A nanobody against Blattabacterium dihydrofolate reductase

The nanobody covered a surface of Blattabacterium dihydrofolate reductase built mostly from loops, with a few helical residues, where hydrophobic side chains lay among several lysines. The structures were modeled, so every effect on binding described here is a prediction, not a measurement.

Target sequence: MKIVLIAAISENGFIGKNNQLMWHLPNDLKRFKNLTMGETIIMGRKTFESIGKILPKRKNIILTKNKMNFLYLKNKKNIRIVSSIKEIENLTCKKIFVIGGEKTYASTIEKANIIELTLIHKKFHGDTKFPKIDTKKWKKTCEFVYEKDKYHLFNYSFIRFERKK

Starting nanobody: EVQLVESGGGVVQPGGSLRLSCAASGFTLSDYDMYWYRQAAGIERELIASILRSGNRAYVDSVKGRFTISRDNSENTMYLQMNSLRAEDTGLYYCTASPLTSPFFGDDPYYYWGQGTLVTVSS

Here is the predicted structure of the unmutated complex.
């Protein structure tokens, strides 16, 4: 099973503020959809609550210590509630996408194989961060740089990191 | 039904000010990311300002320091205060809202759009 972290971060490492994004990047949202459609996604409780619903056409896994708060989802399609990462290790899926938030990224990065990162070329004042990407463990294997345009107020890059052997 | 109605456009001399309003109905404005776009004659629409649910505001370089986006949740209305207006600010101004679920799904509209309000800056 391959574990892929997918995240957007500011130059100063923030992923969000008050459980919300600090930028509007339509092309990153399209990329997120294209990478995750038909796949298994895992997220923390706060990320699920900020999205507000089960993402369609994907297997949604919510990581939470308090499963009781999510019993109303028990019979819904394409959703699973787990209390630890160990509960997903025996899944038969080839790929799992970790989509946030701060604690979920931090608890999964050491087991991850790929980081699909969007870097926004601006510093923001956020309250949640992405884990430090250790260049001794991670190699940048792909980078596409994009400039502002009529729909994007910031420059940004799509960067793939792969774990070194 | 979700509806956005812009108002406040008009004719103004260079250096003047206008305040645009975008009244929302059918949804709670604070649950959405909100934007202003403008369209000059013969040009594609461009994003000029955003106010996100996080509270973050951003502007295109050409209006930064002159325009201020804001919202009033009690009135369910977004505003664009436009100061130091220039001839190149002439155009049709649209407000838009992005539903919480739209960026991650294929079925919902990505944006809701108003009909636009015309701003003319001429001497």
């Amino acid at each position: 099973m391959k574990i892929v972290l997918i995240a957007a971060i500011s130059e100063n490492g923030f992923i969000g503020k008050n459980n919300q994004l600090m930028w509007h990047l339509p092309n990153d949202l399209k990329r997120f959809k294209n990478l995750t459609m038909g796949e298994t996604i895992i997220m923390g409780r706060k990320t699920f609550e900020s999205i507000g619903k089960i993402l369609p056409k994907r297997k949604n896994i919510i990581l939470t210590k308090n499963k009781m708060n999510f019993l109303y989802l028990k019979n819904k399609k394409n959703i699973r509630i787990v209390s630890s990462i160990k509960e997903i290790e025996n899944l038969t899926c080839k790929k799992i996408f970790v989509i946030g938030g701060e604690k979920t990224y931090a608890s999964t990065i050491e087991k991850a194989n790929i980081i699909e990162l969007t870097l926004i070329h601006k510093k923001f004042h956020g309250d949640t961060k992405f884990p430090k990407i250790d260049t001794k463990k991670w190699k940048k294997t792909c980078e596409f740089v994009y400039e502002k345009d009529k729909y994007h107020l910031f420059n940004y890059s799509f960067i793939r990191f792969e774990r070194k052997k | 039904e979700v509806q956005l109605v812009e108002s406040g456009g008009g004719v103004v001399q260079p250096g003047g000010s206008l305040r645009l309003s975008c009244a929302a109905s059918g949804f709670t404005l604070s649950d959405y990311d909100m934007y202003w776009y403008r369209q000059a004659a013969g040009i594609e629409r461009e994003l000029i300002a955003s106010i996100l649910r996080s509270g973050n505001r951003a502007y295109v370089d050409s209006v930064k320091g002159r325009f201020t986006i804001s919202r009033d949740n009690s009135e369910n209305t977004m505003y664009l205060q436009m100061n130091s207006l220039r001839a190149e600010d002439t155009g049709l101004y649209y407000c838009t809202a992005s539903p919480l679920t739209s960026p991650f799904f294929g079925d919902d509209p990505y944006y809701y759009w108003g009909q636009g309000t015309l701003v003319t800056v001429s001497s």

Numbering runs sequentially along each chain, without an antibody scheme. At the start, the binder's CDR2 lay along target Q20 to W23, its CDR3 reached target L29, F32, K53 and L55, and its framework met the target loop around K150.

The first step made N56→V in CDR2, where the asparagine rested on target M22. Predicted affinity rose, and the mutation was kept. Valine still touched M22 and also reached target F124, suggesting that a nonpolar side chain suited this hydrophobic pair better than an amide.

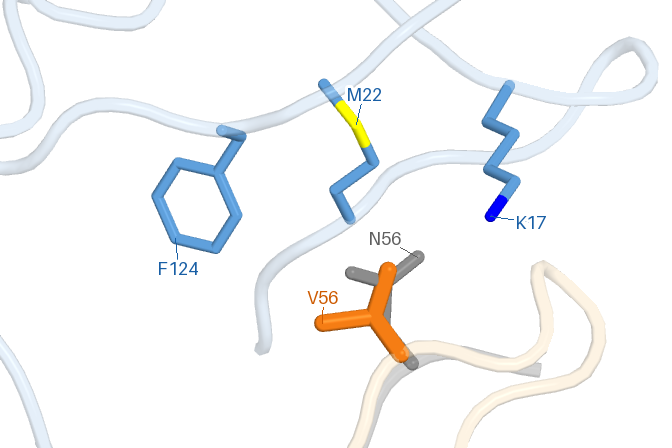
N56→V beside target K17, M22 and F124, with the old side chain gray, the new one orange and target residues blue. Only one of the repeated predictions is pictured each time, with dashes for its possible hydrogen bonds; the text goes by what most predictions agree on, which may be fewer bonds.

Next came S54→V. The serine touched target K17 and Q20 and hydrogen-bonded to the backbone of L21. Predicted binding hardly moved, and serine stayed. Valine held only Q20, but binder A58 gained target L153, perhaps offsetting the loss.

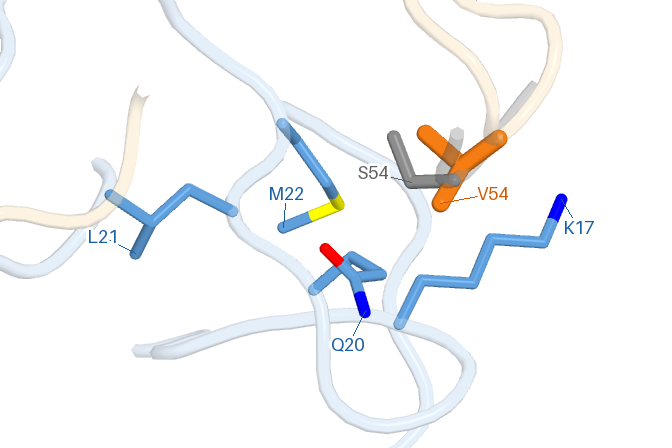
S54→V with target K17, Q20, L21 and M22.

In CDR3, F105→Y added a hydroxyl to a ring lying against target I51, K53 and L55. The variant matched the best design so far in silico and was set aside. Tyrosine made no lasting contact, and binder P103 left target L29. The contacts did not explain why this cost so little.

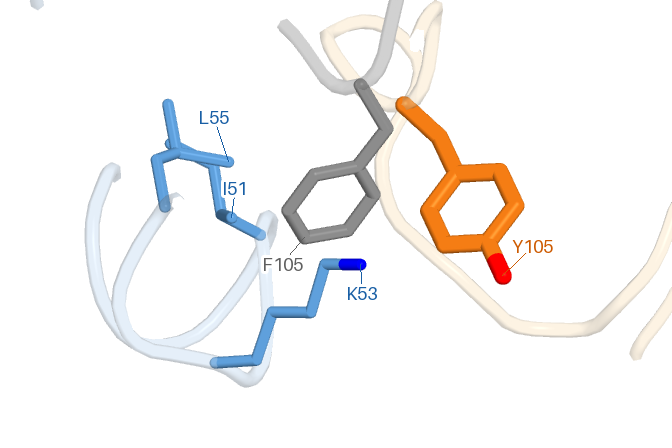
F105→Y with target I51, K53 and L55.

One step combined L52→I, R53→S, F104→Y and D107→N. On the target, the leucine had touched M22 and W23, the arginine Q20, the phenylalanine F32, I51, L55 and I99, and the aspartate K33. Predicted affinity fell steeply, and all four were discarded. The binder could no longer be placed reliably, and this step alone could not single out a cause.

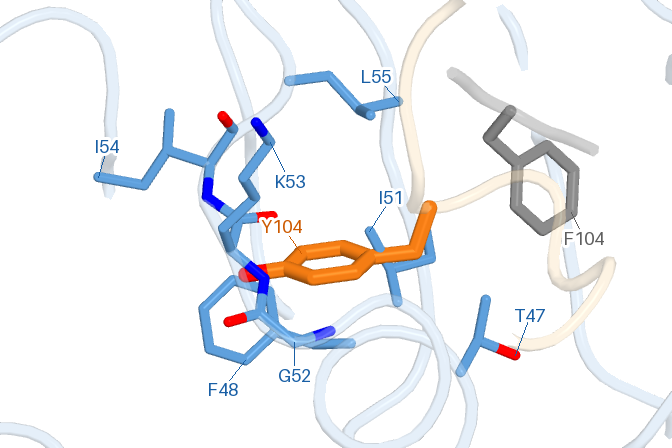
F104→Y laid onto the earlier design's pose, near target F48, I51, K53 and L55.

L52→M replaced the same leucine over target M22 and W23. It was predicted to boost binding and joined V56 in the best design so far. Methionine kept both contacts and added target H24, although binder P103 lost target L21. Its longer, flexible chain probably followed this loop more closely.

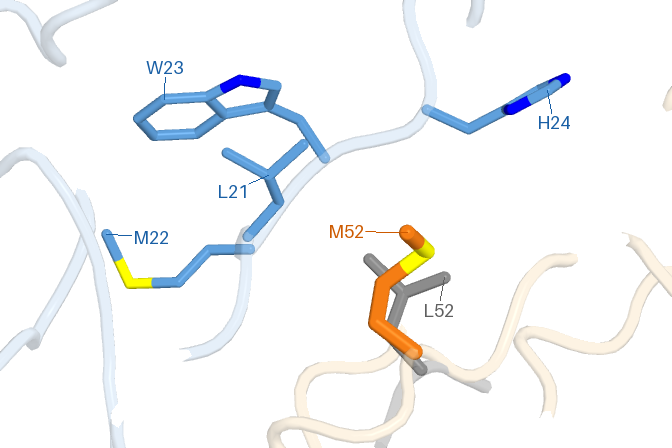
L52→M along target L21, M22, W23 and H24.

F105→Y was then tried on this new background, where the phenylalanine met target K53, L55 and P56. Predicted affinity was essentially unchanged, and phenylalanine remained. Tyrosine kept the same partners, so the hydroxyl seemed to add nothing useful.

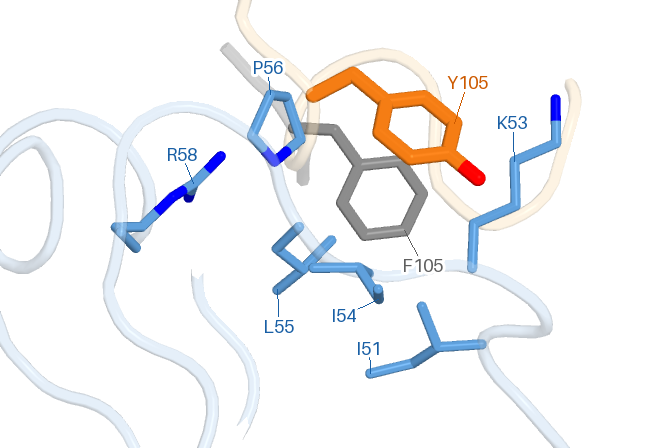
F105→Y near target K53, L55 and P56.

R53→A, V56→L, F105→G and D108→E came together. The arginine had hydrogen-bonded to target Q20, the valine had touched target M22 and F124, the phenylalanine had covered target K53, L55 and P56, and the aspartate had grazed target K33. The variant badly underperformed in silico and was dropped. No dependable binding arrangement emerged. Removing two large contacting side chains was a plausible cause, though neither removal was tested alone.

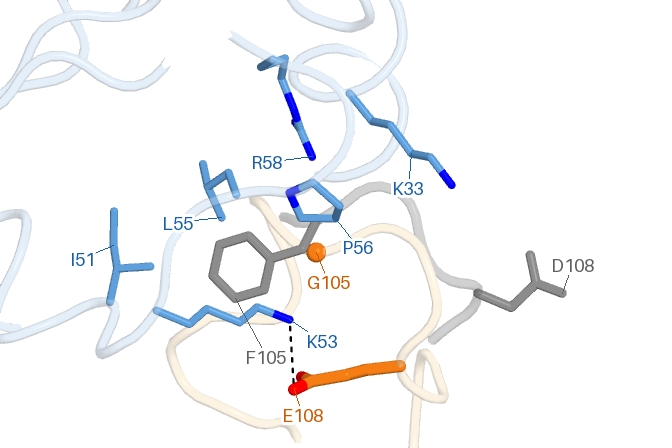
F105→G and D108→E with target K33, K53, L55 and P56.

S102→G removed a CDR3 side chain with no stable partner on the target. Predicted binding stayed level, and the mutation was not retained. Glycine found no partner either, and a backbone hydrogen bond from binder G106 to target K33 disappeared at no apparent cost.

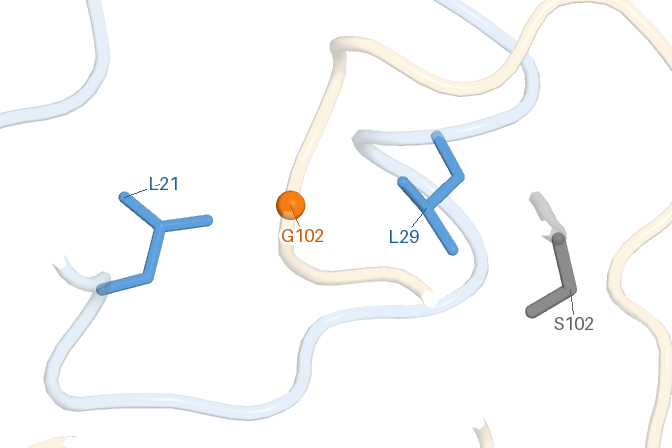
S102→G near target L21 and L29, with the old binder laid onto the new pose.

M52→I changed the methionine spanning target M22, W23 and H24. This was predicted to diminish binding severely, so methionine stayed. The model gave no trustworthy placement. Isoleucine branches next to the backbone, unlike leucine or methionine, and may have crowded the loop. That might also explain the earlier result for the group containing L52→I.

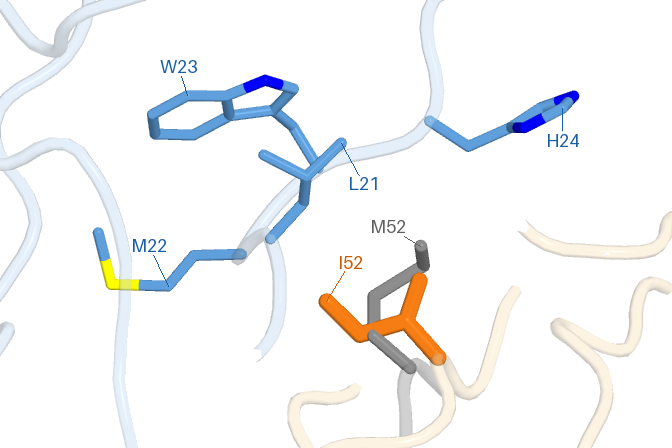
M52→I beside target L21, M22, W23 and H24.

The following step made V56→T, L100→S, T101→G and G106→I. The valine lay on target M22 and F124, the leucine and threonine brushed target I51 and K53 respectively, and the glycine backbone bonded to target K33. Predicted affinity fell, and the set was rejected. Binder T56 kept valine's partners, G101 skimmed target L21, and S100 and I106 had no persistent contacts. A hydroxyl on the hydrophobic patch may have hurt, but so may the altered flexibility of CDR3.

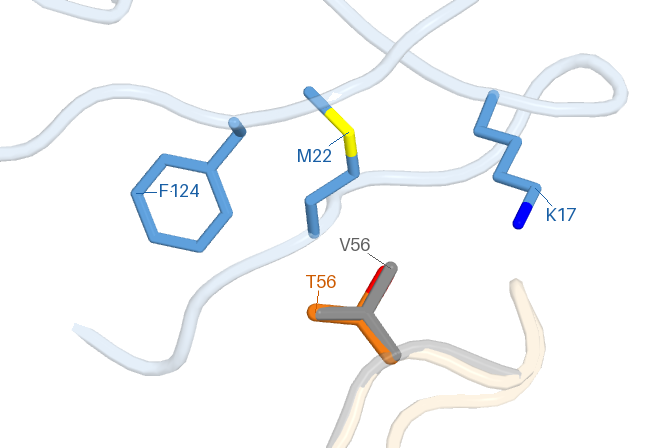
V56→T with target K17, M22 and F124.

Another combination was A58→D, F104→R, F105→Y and Y110→E. Binder A58 had touched target F154, while binder F104 met target L29 and F32 and made a backbone hydrogen bond to target R58. Binder F105 lay on target K53, L55 and P56, and binder Y110 had no regular partner. The variant tied with the best design so far in silico and was not adopted.

Its contacts were nevertheless quite different. Binder D58 kept F154 and formed a salt bridge with target K122. Binder R104 paired with target D28 and touched target L21 and L29, while Y105 moved onto target F32, I51, L55 and I99, bonding to the I99 backbone. Binder R53 lost its hydrogen bond to target Q20. The new salt bridges may only have repaid the lost contacts and the cost of taking charges out of water.

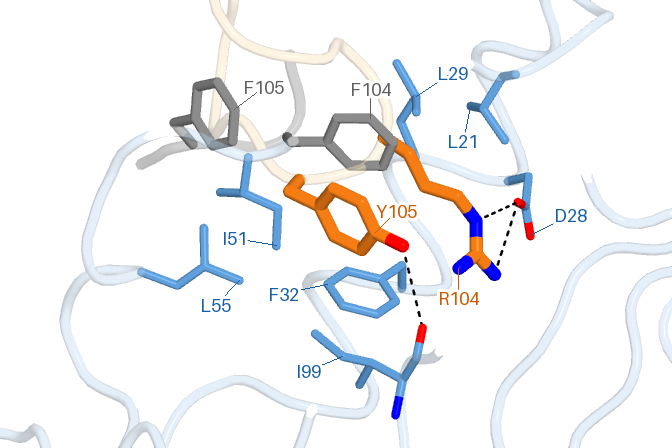
F104→R and F105→Y among target L21, D28, L29, F32, I51, L55 and I99, with the old binder laid onto the new pose.

P103→D replaced a proline resting on target L29. There was little change in predicted affinity, and proline stayed. Aspartate had no steady partner, suggesting that the proline's contact was dispensable.

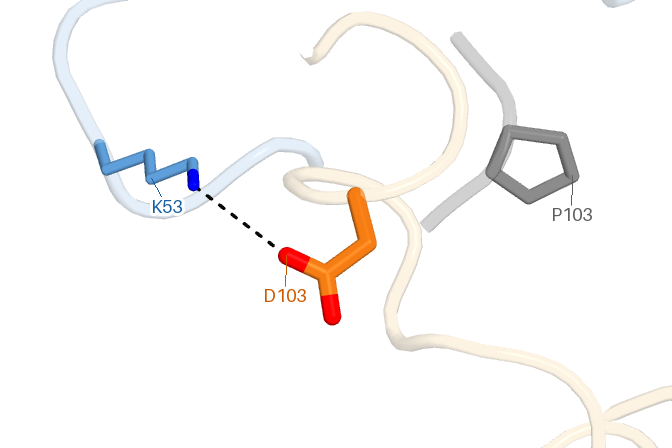
P103→D and target K53, with the old binder laid onto the new pose.

S54→E altered the serine that touched target K17 and Q20 and bonded to the L21 backbone. Predicted affinity fell sharply, and the mutation was discarded. The binder's position became uncertain. Since valine had been tolerated without that hydrogen bond, glutamate's length or charge was the likelier problem, despite the nearby lysine.

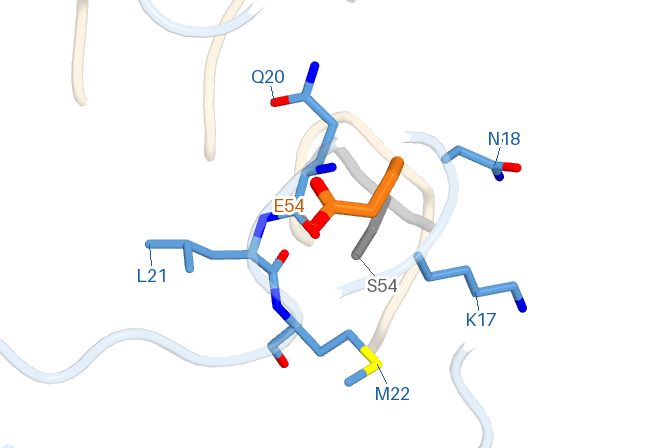
S54→E laid onto the earlier design's pose, beside target K17, N18, Q20, L21 and M22.

S54→V returned alongside R57→A, S102→G and P103→S. Binder S54 had engaged target K17, Q20 and L21, and binder P103 target L29, while the other two lacked stable contacts. The variant outperformed the best design so far in silico, and all four were carried forward. V54 touched Q20, S103 kept L29, and A57 and G102 remained unengaged. Hydrogen bonds from binder E44 to target Y151 and binder R53 to target Q20 were lost. These contacts did not explain the gain, and S54→V and S102→G had each been neutral alone, so the credit belonged to the group.

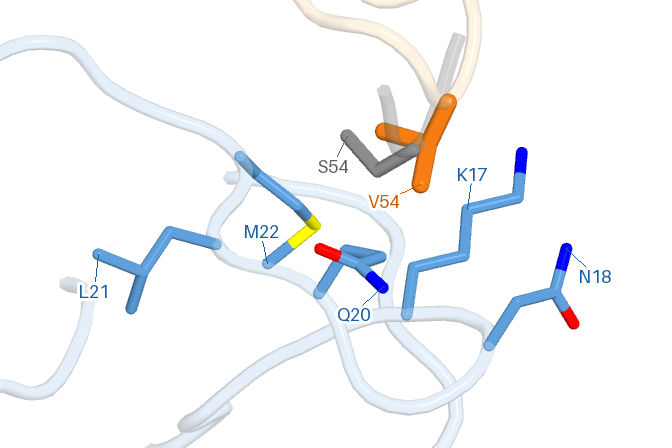
S54→V against target K17, N18, Q20, L21 and M22.

M52→Y put an aromatic ring where methionine met target M22, W23 and H24. It was predicted to diminish binding greatly and was not kept. No reliable complex emerged, probably because the rigid ring was too bulky for a space that accepted leucine and methionine.

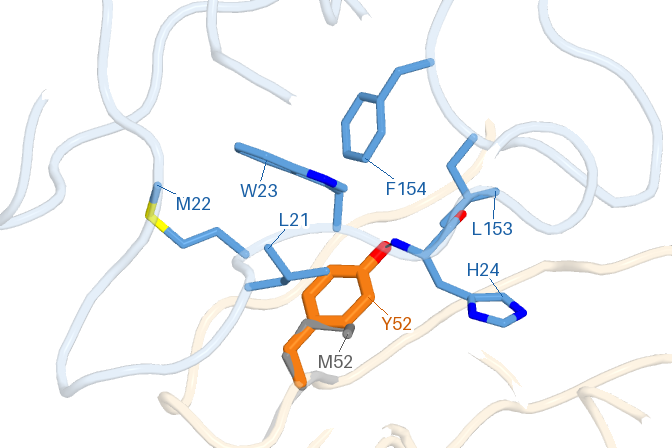
M52→Y with target L21 to H24, L153 and F154.

L100→I changed a CDR3 leucine that now only grazed target L21. The two designs performed alike in silico, and leucine remained. Isoleucine made no sustained contact, consistent with a peripheral position.

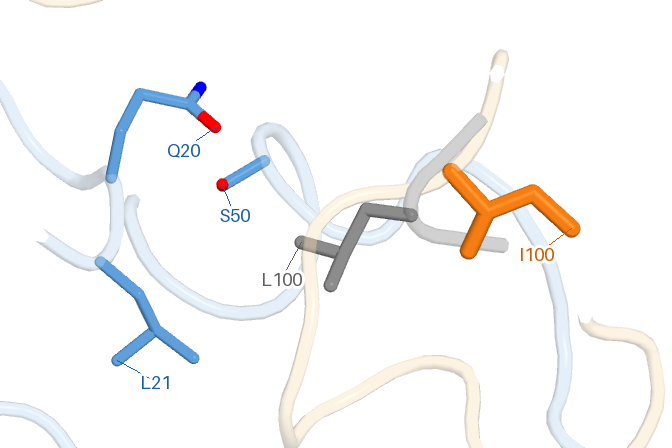
L100→I near target Q20, L21 and S50.

M52→L and V56→N restored two starting residues, together with F104→L and G106→S. On the target, the methionine had covered M22, W23 and H24, the valine M22 and F124, and the phenylalanine L29, F32, I51 and L55, while the glycine brushed K33. The variant underperformed in silico by a wide margin and was dropped. Binder L52 lost H24, and N56 traded its packing for a hydrogen bond to the M22 backbone. L104 only skimmed the hydrophobic patch, S106 still brushed K33, and binder R53 left target Q20. Undoing two favorable mutations probably contributed, and looser packing at 104 may have added to the loss.

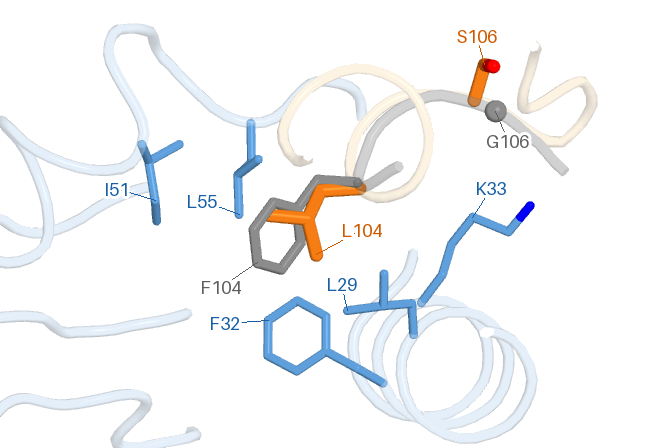
F104→L and G106→S with target L29, F32, K33, I51 and L55.

The best design overall carried L52→M, S54→V, N56→V, R57→A, S102→G and P103→S. It far outperformed the starting nanobody in silico, and its interface was modeled with confidence.

Final nanobody: EVQLVESGGGVVQPGGSLRLSCAASGFTLSDYDMYWYRQAAGIERELIASIMRVGVAAYVDSVKGRFTISRDNSENTMYLQMNSLRAEDTGLYYCTASPLTGSFFGDDPYYYWGQGTLVTVSS

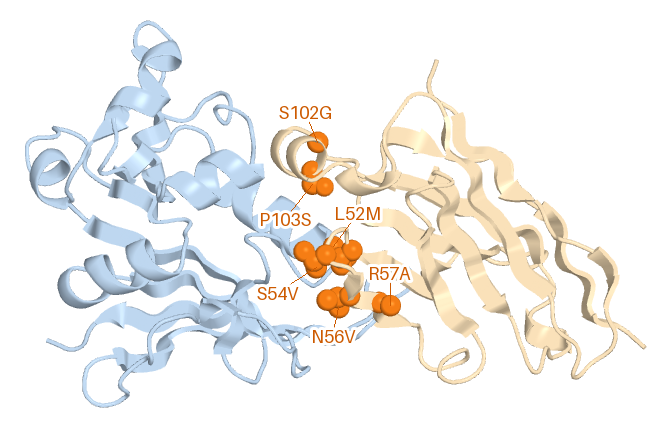
The final complex, with the target pale blue, the binder pale orange and side chains that differ from the start as orange spheres.

The predictions most clearly favored well-fitted nonpolar side chains in CDR2: a flexible methionine at binder position 52 along target M22, W23 and H24, and a valine at 56 against target M22 and F124. Binder position 54 accepted a small, uncharged serine or valine. In CDR3, the best design kept F104 on target L29, F32, I51 and L55, and F105 on target K53, L55 and P56. Tyrosine served equally at 105, and arginine at 104 was tolerated in one rearranged combination.

Binder Y35 on target H24, binder Y37 and L47 on target Y151, and salt bridges from binder E44 and D61 to target K150 and K148 were present at both start and finish, but were never tested by mutation. The predictions argued most firmly against isoleucine or tyrosine at binder position 52 and glutamate at 54. Less certainly, because other mutations came with them, they also disfavored smaller residues in place of the rings at 104 and 105.